Interviewer: A phenylalanine near the end of the target's last helix sits among the antibody's light-chain loops. What are the molecules?

The target, Asgard group proteasome assembly chaperone 3, or possibly one domain of it: MEEPTLNTSLEVDGQKYHITAVFLENAVSIFIYDETPRLGTLAISVPGTDIMQASTLYVTGSSDAHFVRMLGERFATRIRKLVLLSISLKEISNELVMKIMQKTEQLLFEEKNEK

The starting antibody Fv: VH: EVQLLESGGGLVQPGGSLRLSCAASGFTISDYWMSWVRQAPGKGLELVSDILSYGSSSATYYSDSVKDRFTISRDDSKNTLYLQMNSLRAEDTAVYYCTVEVGIAFAYWGQGTLVTVSS VL: DIQLTQSPSSLSASVGDRVTITCRASQSLKRFGNPFFHWYQQKPGKAPKLLIYRASSLQSGVPSRFSGSGSGTDFTLTISSLQPEDFATYYCQHTLYAPYTFGGGTKVEIK

Designer: Every structure and binding effect here is computed, and none of these antibodies has been made or tested. Numbering is sequential along each chain. Antibody residues carry VH or VL, and the rest belong to the target. That phenylalanine is F109, and each mutant is built on the running best and compared with it.

Interviewer: Suppose VL L96K, in CDR-L3, is present. Is the antibody a poorer binder?

Designer: No, it is predicted to be about as good. Lysine keeps the backbone hydrogen bond to R78 and lies against F109, probably using its long hydrocarbon stem. It adds a hydrogen bond to the F109 backbone while VL R31 loses one. The starting design stays.

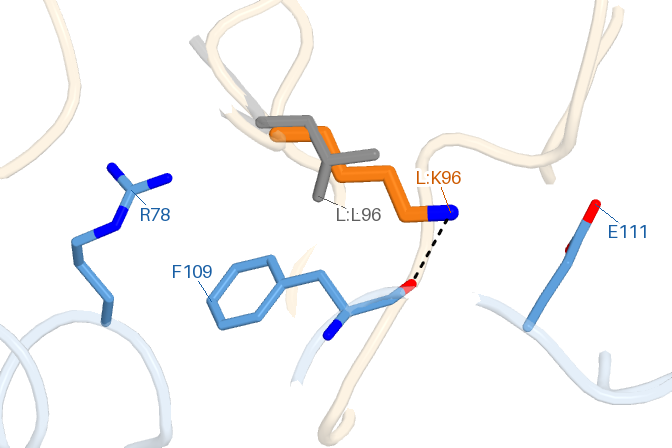
VL L96K near R78, F109 and E111, with the old side chain gray, the new one orange and target residues blue. In every panel, a dashed line is a polar contact in that particular model; the discussion ignores those that don't recur across predictions.

Interviewer: Do VH A59P and VL L96D together raise affinity?

Designer: No, predicted affinity falls sharply, with no reliable binding arrangement. VH A59, in CDR-H2, normally touches V97 and M98. Proline could distort that loop, or aspartate could sit badly beside F109. Both are dropped.

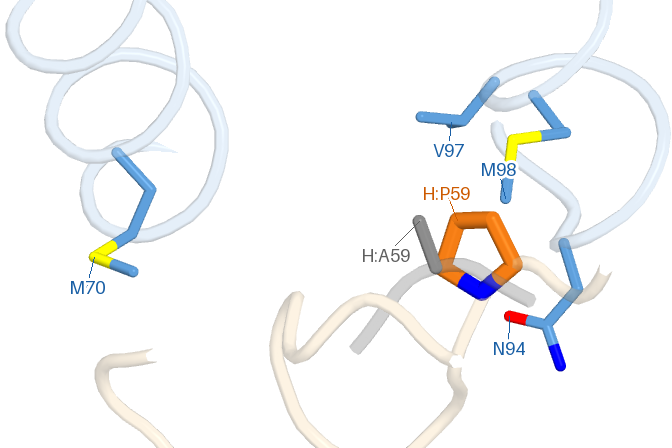
VH A59P with M70, N94, V97 and M98.

Interviewer: Briefly: VH Y54Q and binding?

Designer: No real effect is predicted. This CDR-H2 tyrosine rests against H66 and M70, while glutamine only grazes H66, and VH A59 loses M98. The ring seems dispensable here, but the running best is unchanged.

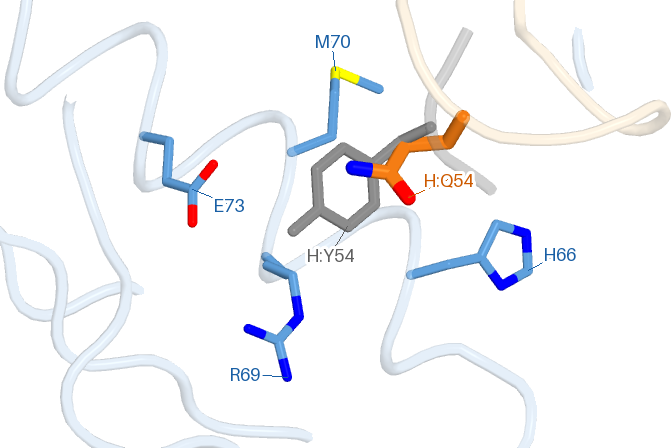
VH Y54Q with H66, R69, M70 and E73.

Interviewer: Is binding preserved, improved or reduced by VH L52I with VL R31H?

Designer: Improved, in the prediction. Isoleucine in CDR-H2 meets M70 as leucine does. Histidine in CDR-L1 keeps the hold on F109 and trades E111 for a hydrogen bond to E114. The backbones of VL F32 and VL G33 also bond to E114 and R80, respectively. A better-seated loop may explain it, though neither mutation is isolated. This becomes the running best.

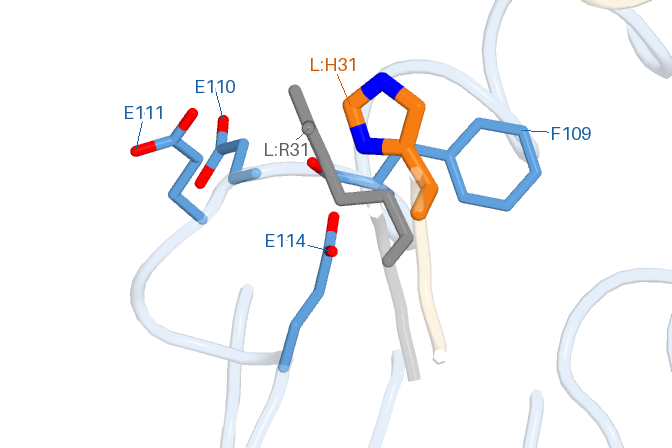
VL R31H with F109, E110, E111 and E114.

Interviewer: Say whether VH S53T with VL L96Y hurts or helps.

Designer: It is predicted to hurt badly, leaving no dependable model of the complex. VH S53, in CDR-H2, only brushes M70, whereas VL L96 meets both R78 and F109. Tyrosine might crowd that spot, but the threonine could also be responsible. Neither is kept.

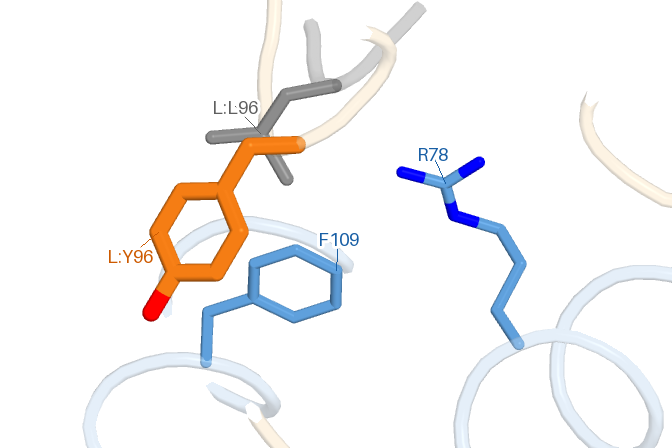
VL L96Y with R78 and F109.

Interviewer: Suppose we have VH S53K and VL Y97P. A poorer binder?

Designer: Yes, a poorer one is expected. Lysine, like serine, hardly reaches M70. The CDR-L3 tyrosine covers E105, Q106 and F109, but proline just skims Q106, and VL H31 loses its hydrogen bonds to F109 and E114. New contacts, including a salt bridge from VH E101 to R78, apparently don't compensate. The pair is discarded.

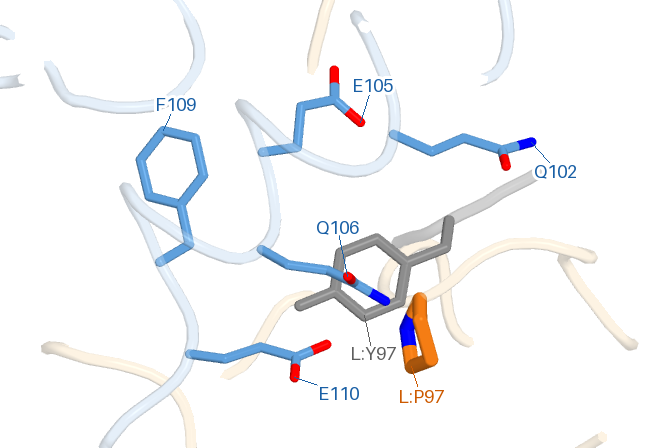
VL Y97P with Q102, E105, Q106, F109 and E110.

Interviewer: Is VH Y54F with VL H31L a gain in affinity?

Designer: No, it is a large predicted loss, and the binding mode becomes uncertain. In the running best, VH Y54 touches H66, F67, M70 and V97, and phenylalanine keeps its ring. Leucine cannot make the side-chain hydrogen bonds available to VL H31, so I suspect it more, without proof. Both are left behind.

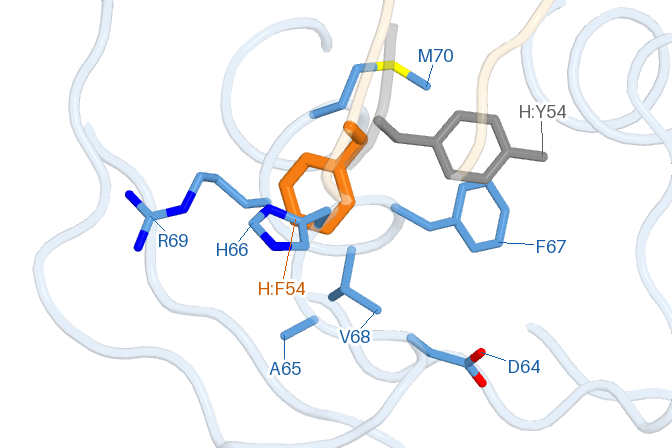
VH Y54F laid onto the earlier design's pose, near H66, F67 and M70.

Interviewer: Briefly: VL L96P and binding?

Designer: It severely impairs predicted binding, with no convincing placement on the target. Leucine bonds to R78 through its backbone and leans on F109. Lysine can do both, but proline's rigid ring probably reshapes the loop. Leucine stays.

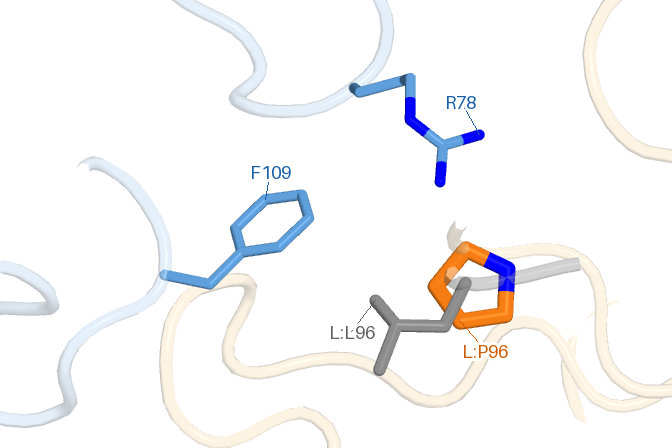
VL L96P laid onto the earlier design's pose, beside R78 and F109.

Interviewer: Is binding preserved, improved or reduced by VH A59K with VL L96S?

Designer: Greatly reduced, by prediction, and no trustworthy complex emerges. Lysine would bring a charge beside hydrophobic V97, and serine may be too short to cover F109. Either could be the cause, and neither carries forward.

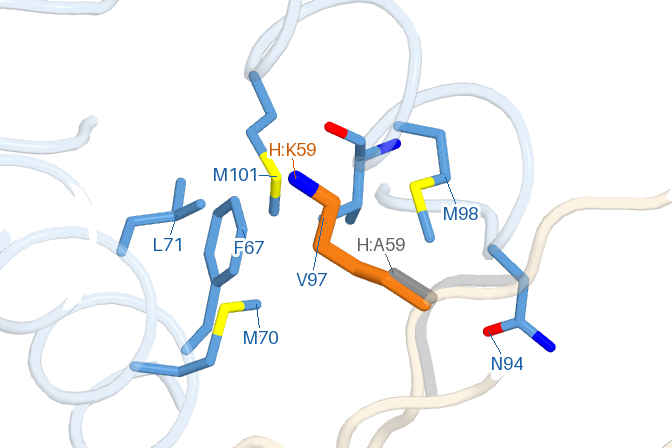
VH A59K laid onto the earlier design's pose, near M70, V97, M98 and M101.

Interviewer: Does VL Y97L hurt or help?

Designer: It helps predicted binding. Leucine touches E105, Q106 and F109 just as tyrosine does, and VL F32 actually loses its backbone bond to E114. The contacts don't explain the gain, though a smaller hydrophobic group may fit the helix better. This is the new running best.

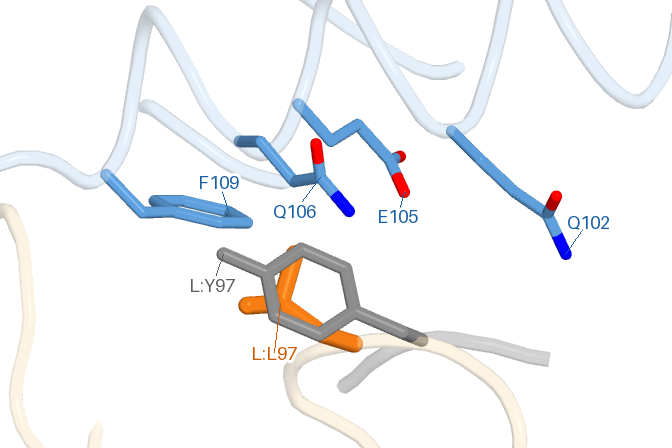
VL Y97L with Q102, E105, Q106 and F109.

Interviewer: Suppose VL R54Y is present. Does that make a poorer binder?

Designer: Yes, according to the model. This CDR-L2 arginine forms a salt bridge with D50, despite sitting near positively charged R80. Tyrosine makes no lasting contact, suggesting the bridge is worth more than the repulsion costs. Arginine stays.

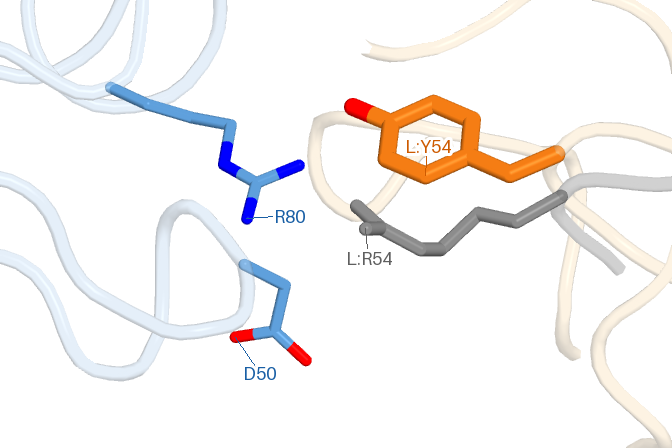
VL R54Y with D50 and R80.

Interviewer: Do VH A59L and VL H31R together raise affinity?

Designer: Yes, predicted affinity improves. Leucine extends alanine's contact with V97 and M98 to M70, plausibly filling a hydrophobic patch. The restored arginine hydrogen-bonds to the F109 and E110 backbones and lies along E111, N113 and E114, an acidic stretch suited to its charge. The backbones of VL F32 and N113 also pair, while VH E101 loses its salt bridge to R74. The credit can't be divided, and both enter the running best.

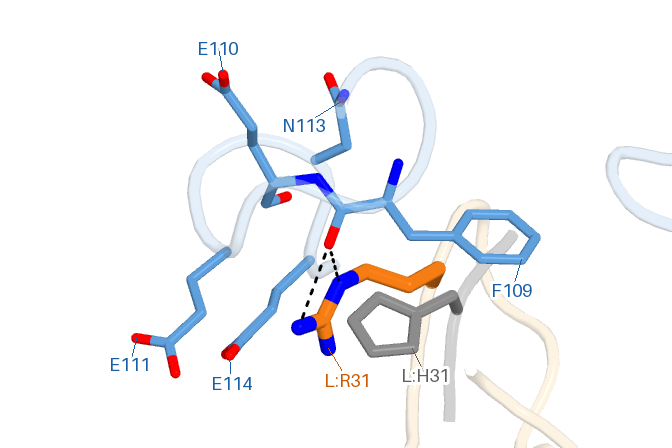
VL H31R with F109, E110, E111, N113 and E114.

Interviewer: Briefly: VH Y54L plus VL F32S, and binding?

Designer: Predicted binding is impaired. Leucine keeps tyrosine's contacts with H66, F67 and M70 but lacks its hydrogen bond to N94. VL F32, in CDR-L1, nestles among F23, I79, F109 and N113, whereas serine holds nothing steadily. Losing that ring seems the likelier cause, though it isn't isolated. Neither is retained.

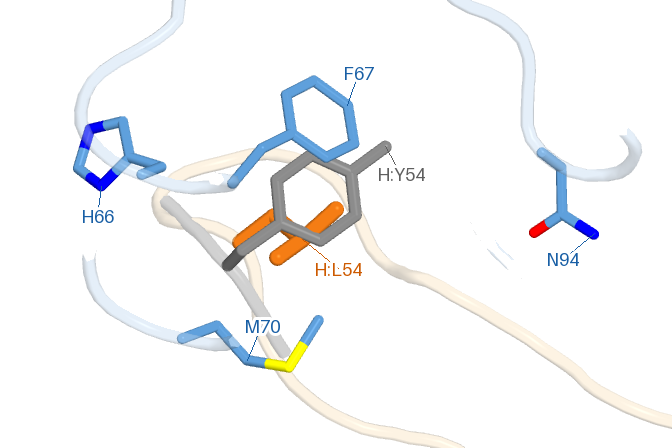
VH Y54L with H66, F67, M70 and N94.

Interviewer: Is binding preserved, improved or reduced following VH L59I?

Designer: Preserved, in the prediction. Isoleucine keeps M70, V97 and M98 and adds M101, while VL R31 lets go of E110. The patch seems to accept either shape, and leucine stays.

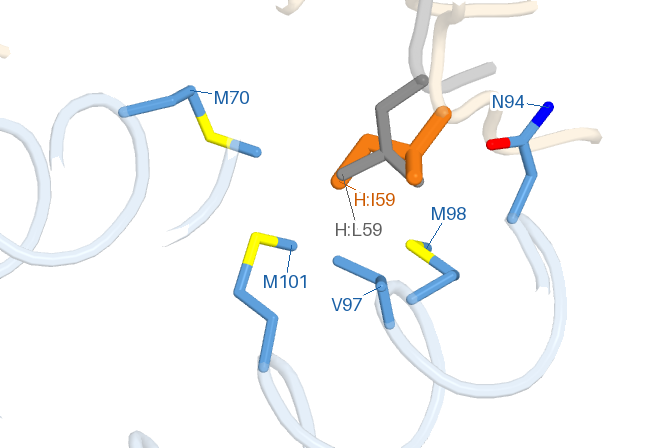
VH L59I with M70, N94, V97, M98 and M101.

Interviewer: Which design comes out best overall?

Designer: The one with VH L52I, VH A59L and VL Y97L, with VL R31 back as it began. Its interface is confidently modelled, and it is predicted to bind far better than the start.

Its sequence is: VH: EVQLLESGGGLVQPGGSLRLSCAASGFTISDYWMSWVRQAPGKGLELVSDIISYGSSSLTYYSDSVKDRFTISRDDSKNTLYLQMNSLRAEDTAVYYCTVEVGIAFAYWGQGTLVTVSS VL: DIQLTQSPSSLSASVGDRVTITCRASQSLKRFGNPFFHWYQQKPGKAPKLLIYRASSLQSGVPSRFSGSGSGTDFTLTISSLQPEDFATYYCQHTLLAPYTFGGGTKVEIK

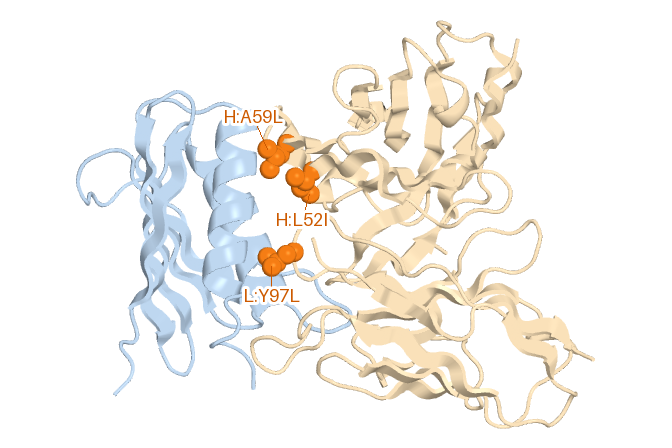
The whole final complex, with the target pale blue, the antibody pale orange and side chains that differ from the start as orange spheres.

Interviewer: What does this target want from a binder?

Designer: The predictions favor hydrophobic cover around F109 from VL F32, VL F36, VL L96 and VL L97, though lysine also serves at VL 96. They favor arginine or histidine at VL 31 beside the acidic tail, and arginine at VL 54 for D50. The backbones of VL T95 and VL L96 hold R78, and VL Y100 bonds to R74 and R78.

On the heavy chain, they favor leucine or isoleucine at VH 52 and VH 59 against the patch around M70, V97 and M98, with VH W33 against R74 and M101. VH 54 tolerates glutamine, at least in the starting design.

They argue against proline at VL 96 and against giving up the D50 salt bridge. With less certainty, because the evidence comes from paired mutations, they disfavor aspartate, serine or tyrosine at VL 96, proline at VL 97, leucine at VL 31, serine at VL 32, and proline or lysine at VH 59.